# Fitting a helical minibinder to a bacterial phosphatase

The target is a protein from a Gemmatimonadota bacterium, annotated as a DSP-PTPase phosphatase fused to an NAD+ kinase domain; the sequence here may cover just one domain. The site lies near its C-terminus, where two helices and their connecting loop present methionines and alanines among charged side chains.

Target sequence: MSLLESIQGATNAALPLPWLATAGQPSAEMFTAAKASGVTAVIDLRDPMEPRSFDEAATLAELGIEYVNIPVNSGALSTELLERILAAVRAHADTPTILHCASANRVGGALIPYFIIDKGMDEQAAIDAAMAVGLRSAELMEWGLAYARAHG

Starting binder, 93 residues: HDDERLLRRLRRNRIIRAALRMMRYWVRQYVERNGGADNGGELIEIMIDFVIDNLKGNRREMTEEDREIIEFLREEIIEMYREARREARREAR

Modelled complex:
Amino acid sequence: MSLLESIQGATNAALPLPWLATAGQPSAEMFTAAKASGVTAVIDLRDPMEPRSFDEAATLAELGIEYVNIPVNSGALSTELLERILAAVRAHADTPTILHCASANRVGGALIPYFIIDKGMDEQAAIDAAMAVGLRSAELMEWGLAYARAHG
Amino acid sequence: HDDERLLRRLRRNRIIRAALRMMRYWVRQYVERNGGADNGGELIEIMIDFVIDNLKGNRREMTEEDREIIEFLREEIIEMYREARREARREAR
């Protein structure tokens, strides 16, 4: 079972990089399949106040998968927040990783600077890749683009 | 007052520009899915309505600047649809 197949069914499940699967909220069952597919890390961009159907941290701990929560709230989009997300993505580069939020919208925005700075994509290619991930917020797009322009 | 108004205009402009880039992606997906068919007039109007709604935000009335931005964006959306159709027709041959 491939990395993408393990989370197929989650909202906007995609594989923007060979080692990085992205989606909205995976089920606990999908995390079990992801472990069998070699996933070693999950980066969760949900805010703690969002509704939760299961204890994701506990589920991943039992599976031996590293869990990192970096909350993204649309009311608090900052440069420092984006830098924390990029550091986490970079720390797990080239190892099977899931990056998710509720619907992959925030994931799409945060990945724009990674695509540009780390992968060398031009702006249009990075926007297209982020849209394919699930980005649908102009504010999140501008958040990512502004960072890449200032730091690229 | 004037500084705050200027900053809101600039932010609105950046957000609208980002929205247009999102619309370009959606237009290309729509045309690709529909094989380059020339049935996009309704889609263009829906996109223009989306732009109008985002420009107004919580305001009840549009400014003259808003109207100028809408006319500019209308031209851009129409051209991005035409461009996507031309590309789809070339690839279909």

All structures and binding changes described here are computational predictions, not experimental observations.

The binder initially meets the site with its first helix. Its M22 lies in the middle, against target M131, R136, S137, A138 and M141, flanked by I15 and A18 on one side and Y25 and W26 on the other. Binder R14, R21 and R28 form salt bridges with target E142, E123 and D128, respectively. This design is the first lead; every substitution below is made in the binder.

## I15->M and W26->S

Carrying I15->M and W26->S, the modelled complex appears far less stable than the current lead. Binder I15 originally rests against target A138, E139 and E142, and W26 covers target M131 and R136. The variant has no reliable placement, so its contacts are unknown. Serine offers almost none of tryptophan's nonpolar surface, a plausible cost.

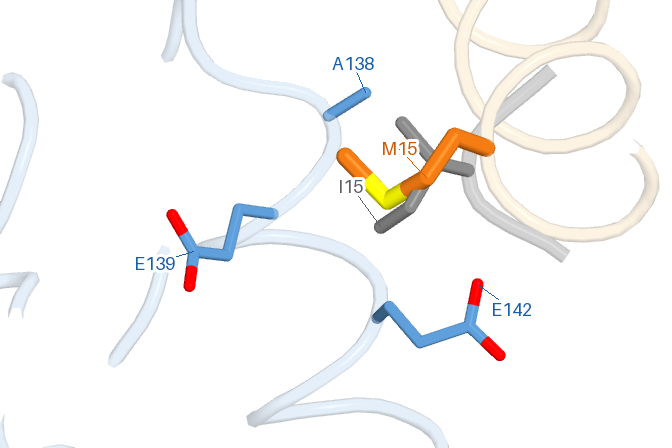
I15->M near target A138, E139 and E142, with the old side chain gray, the new one orange and target residues blue. Dashes in these pictures mark polar contacts in a single prediction; only those that persist from model to model count as bonds in the text.

## A18->F and D53->E

The variant with A18->F and D53->E is predicted to bind the target far worse. Binder A18 fits against target A138 and M141, whereas D53, on the second helix, makes no consistent contact. No dependable binding mode emerges. A phenyl ring may be too large for a space occupied by a methyl group.

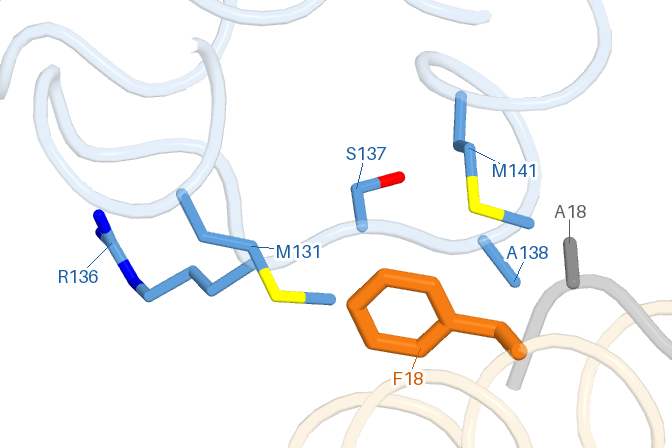
A18->F with target M131, R136, S137, A138 and M141.

## I15->M and D49->E

Given I15->M and D49->E, the model expects diminished binding. Methionine touches the same target residues as isoleucine, A138, E139 and E142, and binder position 49 has no lasting contact in either form. The contacts therefore leave the decline unexplained. Because I15->M still permits a defined complex here, W26->S is the likelier cause of the earlier, larger loss.

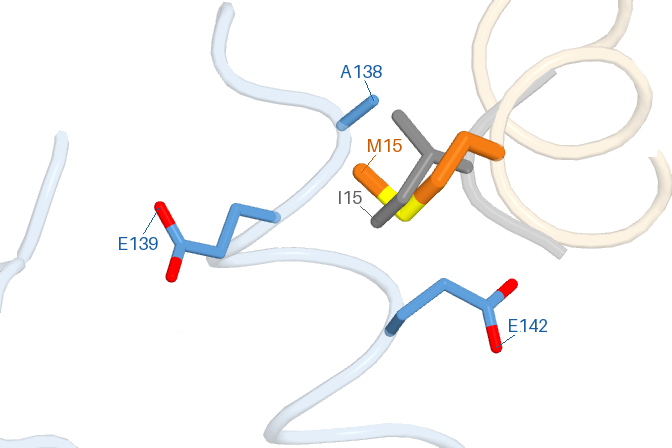
I15->M beside target A138, E139 and E142.

## Y25->D and W26->I

With Y25->D and W26->I, the predicted complex is much less stable than the current lead. Binder Y25 lies across target D128 and M131, and W26 across M131 and R136. The variant cannot be placed with confidence. It removes both rings from M131 and would bring a carboxylate near D128, either of which could be unfavorable.

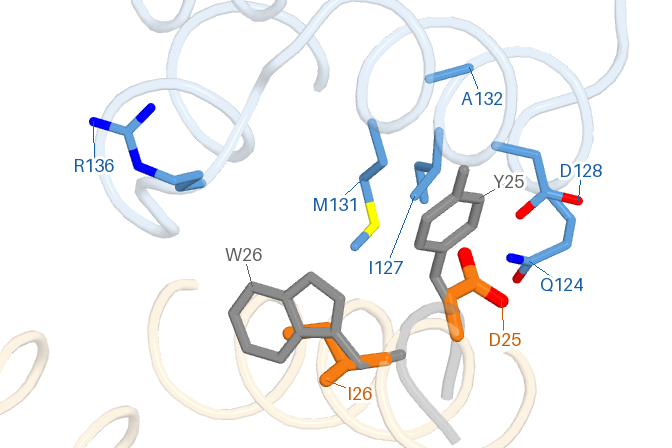
Y25->D and W26->I with target Q124, I127, D128, M131, A132 and R136.

## R14->I and R28->E

The R14->I, R28->E variant binds the target worse in the prediction. Isoleucine still touches target E142 but cannot keep the salt bridge, and E28 loses arginine's pairing with target D128. Binder I15, A18 and M22 each give up some packing. M22 newly reaches target L135, and binder N54 gains a hydrogen bond to the A138 backbone, but these apparently do not compensate for the lost charge pairs and packing.

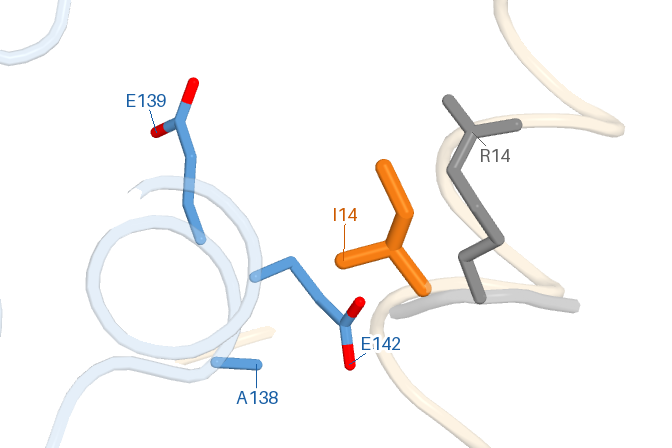
R14->I near target A138, E139 and E142.

## R11->Q and A18->F

For R11->Q with A18->F, the expected binding is greatly diminished. Binder R11 only grazes target E139 in the current lead, while A18 sits close against A138 and M141. Again there is no trustworthy pose. Both variants containing F18 behave this way with different partner substitutions, which suggests crowding at position 18.

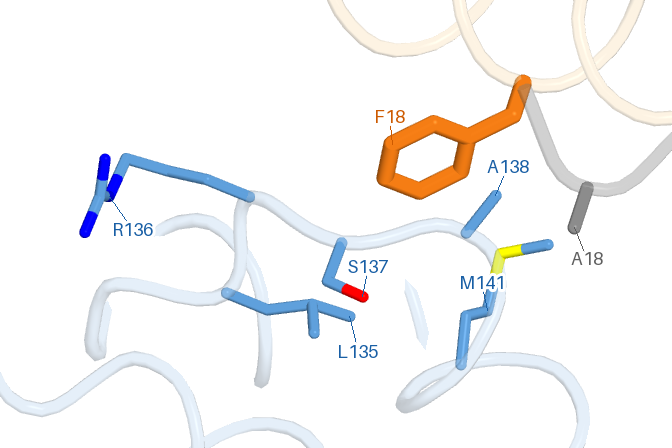
A18->F among target L135, R136, S137, A138 and M141.

## I15->Y and Y25->D

Bearing I15->Y and Y25->D, the computed complex looks far less stable than the current lead, and its geometry is uncertain. Tyrosine would need more room than isoleucine against target A138, E139 and E142. Aspartate again replaces the ring over target D128 and M131. Its recurrence makes repulsion from D128 plausible, although the tyrosine may also contribute.

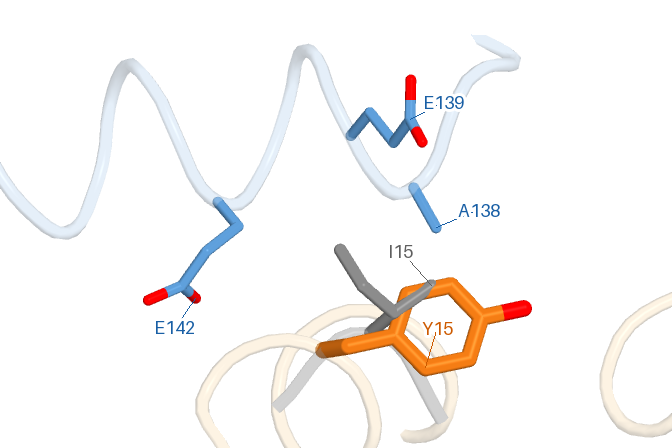
I15->Y, with the variant laid onto the earlier design's pose, near target A138, E139 and E142.

## M22->H and Y25->H

The variant combining M22->H and Y25->H is predicted to bind much worse, with no well-defined pose. The flexible M22 side chain follows the target loop between M131 and M141, and Y25 covers target D128 and M131. Histidine is more polar than either and more rigid than methionine, so it probably suits this largely nonpolar packing poorly.

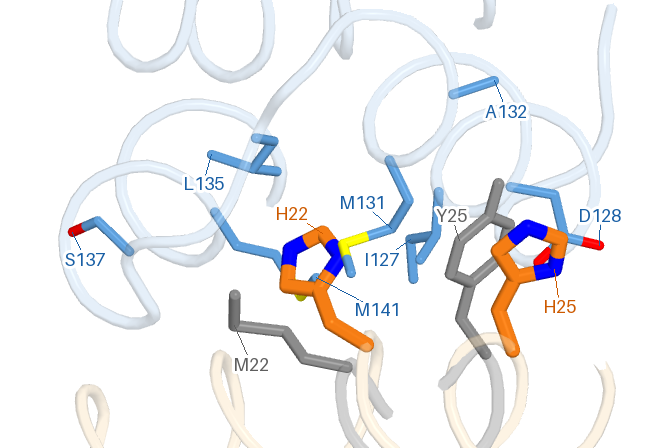
M22->H and Y25->H, with the variant laid onto the earlier design's pose, near target I127, D128, M131, A132, L135, S137 and M141.

## A19->L and R21->L

Given A19->L and R21->L, the model expects improved binding. Binder A19 only skims target A138, whereas leucine settles against it. R21 pairs with target E123 and touches I127, but also lies near the positive R149. L21 gives up both the salt bridge and that repulsion, keeps I127 and adds target M141.

The second helix now participates: binder F50 rests on target R136, and N54 hydrogen-bonds to the A138 backbone. Meanwhile binder W26 loses R136, and binder R17 comes near R149. Better nonpolar packing seems to outweigh these costs, though the leucines' separate contributions are unknown. Both are carried forward in what is now the current lead.

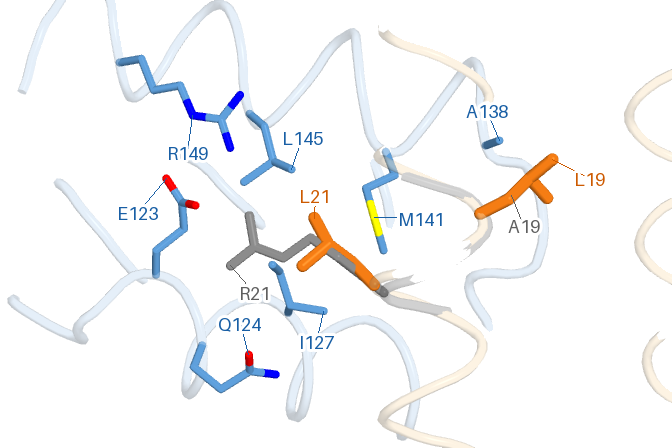
R21->L and A19->L with target E123, Q124, I127, A138, M141, L145 and R149.

## Y25->W and W26->L

Carrying Y25->W and W26->L, the modelled complex appears more stable than the current lead. Tryptophan at 25 preserves tyrosine's contacts with target D128 and M131 and extends to A132. Leucine at 26 keeps M131 and recovers the contact with target R136. The large ring may simply fit better at 25, with a smaller hydrophobic neighbor beside it. The pair is kept, and this variant becomes the current lead.

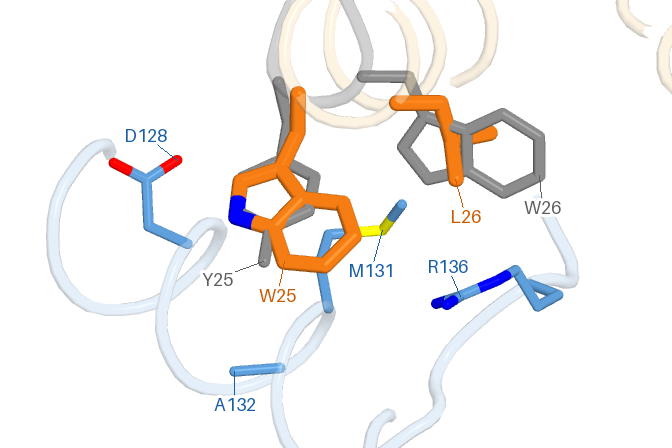
Y25->W and W26->L against target D128, M131, A132 and R136.

## R14->E and M22->L

The R14->E, M22->L variant is predicted to bind the target worse. Glutamate at 14 turns the salt bridge with target E142 into a meeting of like charges. Leucine at 22 keeps methionine's contacts and adds target L135, although binder L26 loses M131. The charge reversal is the more evident liability, in keeping with the variant containing I14, but a cost from L22 cannot be excluded.

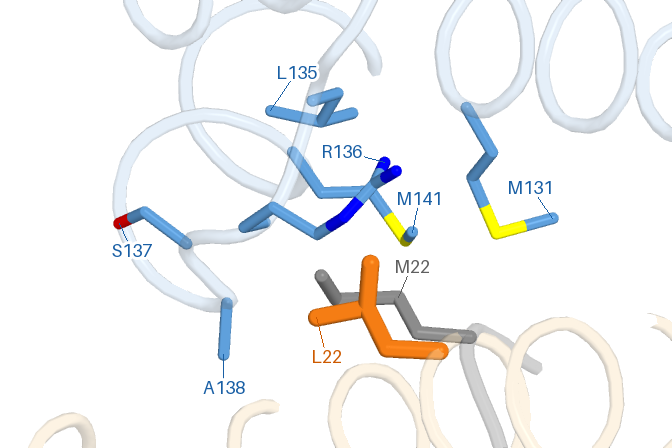
M22->L amid target M131, L135, R136, S137, A138 and M141.

## D2->S and L7->A

Given D2->S and L7->A, the model expects essentially unaltered binding. Both positions lie early in the first helix and make no sustained target contact before or after substitution, which probably explains their tolerance. Binder I15 loses its contact with target E139 without evident consequence. The current lead is retained.

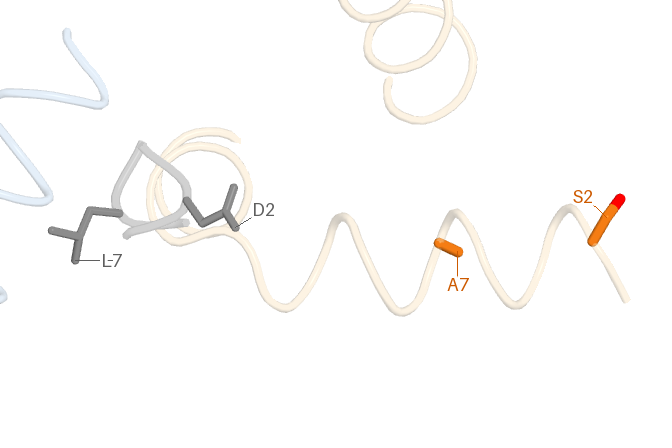
D2->S and L7->A, with the old binder laid onto the new pose and no target residue close enough to draw.

## W25->S and N54->W

With W25->S and N54->W, the computed complex is far less stable than the current lead. Serine hydrogen-bonds to target D128 but abandons the ring's packing on D128, M131 and A132. Tryptophan at 54 trades asparagine's hydrogen bonds to the backbone of target R136 and A138 for one to E139. Binder A18 gains target E142, but L21 leaves M141, and L26 and F50 both leave R136. The new polar contacts seem a poor exchange for so much fitted surface.

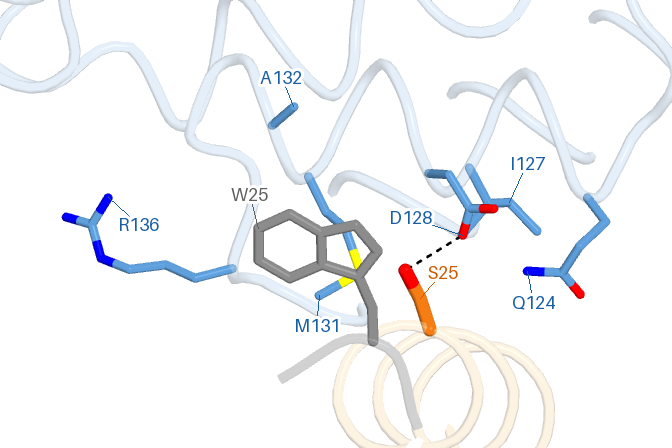
W25->S with target Q124, I127, D128, M131, A132 and R136.

## W25->F and N54->D

The variant with W25->F and N54->D binds far worse by prediction. Phenylalanine covers target D128 and M131 but falls short of A132, and binder L26 loses R136. Aspartate touches target S137 and keeps the backbone hydrogen bond to A138, but not that to R136. Lacking asparagine's amide NH2, it cannot donate to a backbone carbonyl, and it adds negative charge near an acidic stretch of the target. Either substitution could account for the loss.

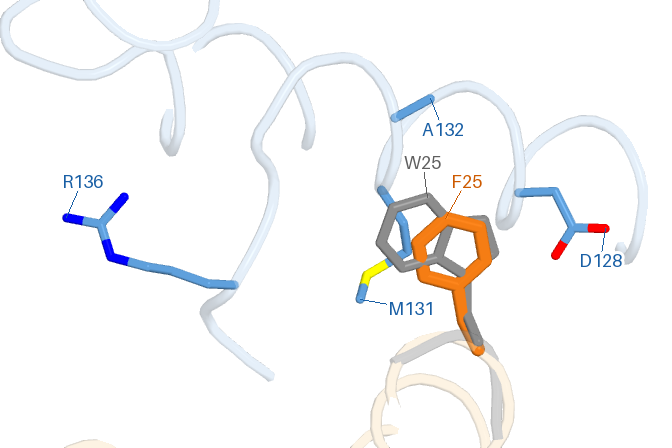
W25->F over target D128, M131, A132 and R136.

## L21->F and L26->V

For L21->F with L26->V, the model expects sharply diminished binding. Binder L21 rests on target M141 in the current lead; phenylalanine lies against Q124 and I127 instead. The shorter valine loses target R136 and scarcely reaches M131, and binder I15 loses E139. Both substitutions loosen contact with the target's methionines, a likely reason for the decline.

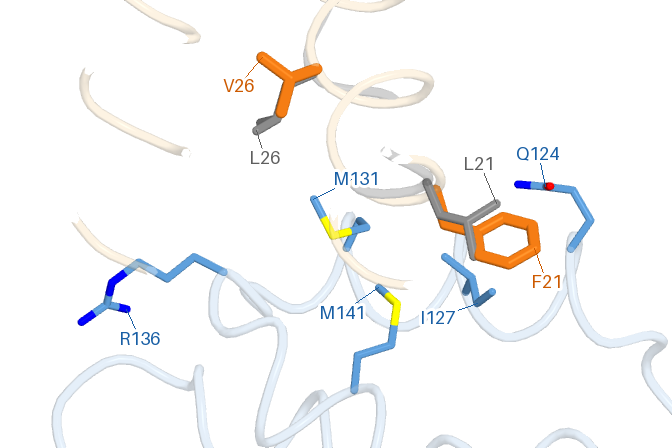
L21->F and L26->V with target Q124, I127, M131, R136 and M141.

## I15->L and M22->N

Carrying I15->L and M22->N, the modelled complex appears much less stable than the current lead and has no reliable geometry. Leucine is a modest change to the side chain touching target A138 and E139. Asparagine, however, would put a short polar amide between target M131 and M141. Together with the histidine variant, this suggests that position 22 needs a nonpolar residue.

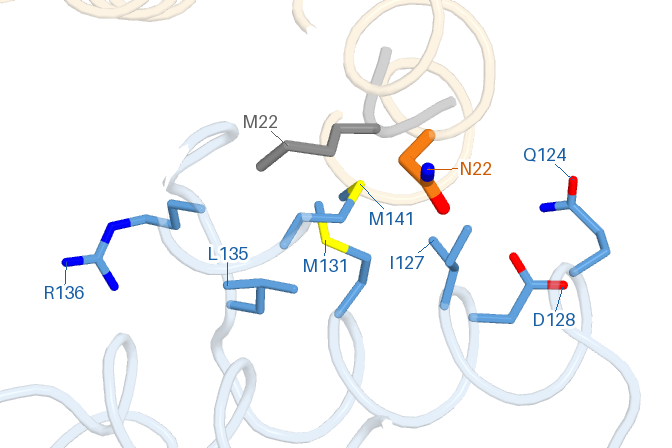
M22->N near target Q124, I127, D128, M131, L135, R136 and M141.

## The resulting design

The best design carries A19->L, R21->L, Y25->W and W26->L. It is predicted to bind far better than the starting binder, with a confidently modelled interface.

Final sequence: HDDERLLRRLRRNRIIRALLLMMRWLVRQYVERNGGADNGGELIEIMIDFVIDNLKGNRREMTEEDREIIEFLREEIIEMYREARREARREAR

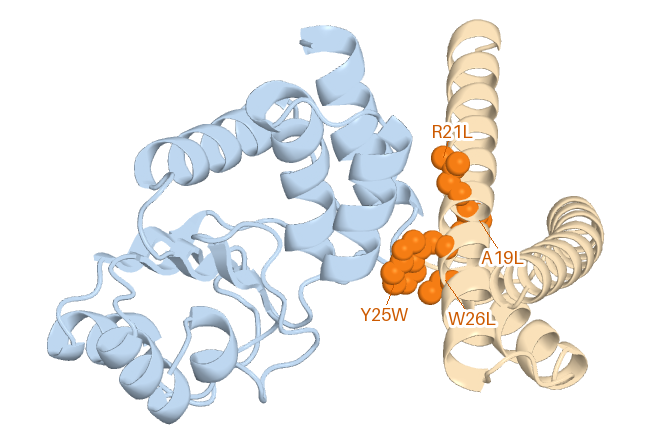
The whole final complex, with the target pale blue, the binder pale orange and side chains that differ from the start as orange spheres.

## What this target wants from a binder

The predictions favor a continuous nonpolar helical face over target M131, A138 and M141. Binder M22 occupies its center, with a small alanine at 18, isoleucine at 15, and leucines at 19 and 21. A broad tryptophan at 25 reaches target A132, while leucine at 26 spans M131 and R136. From the second helix, F50 rests on R136 and N54 hydrogen-bonds to the target backbone. At the acidic rim, binder R11 and R14 pair with target E139 and E142.

The predictions disfavor bulk at 18, polar residues at 22, smaller or acidic residues at 25, short side chains at 26, and loss of the positive charge at 14. Variants replacing L21 or N54 also fare poorly. Because the substitutions come in pairs, each preference is an inference, strongest where the same change recurs with different partners.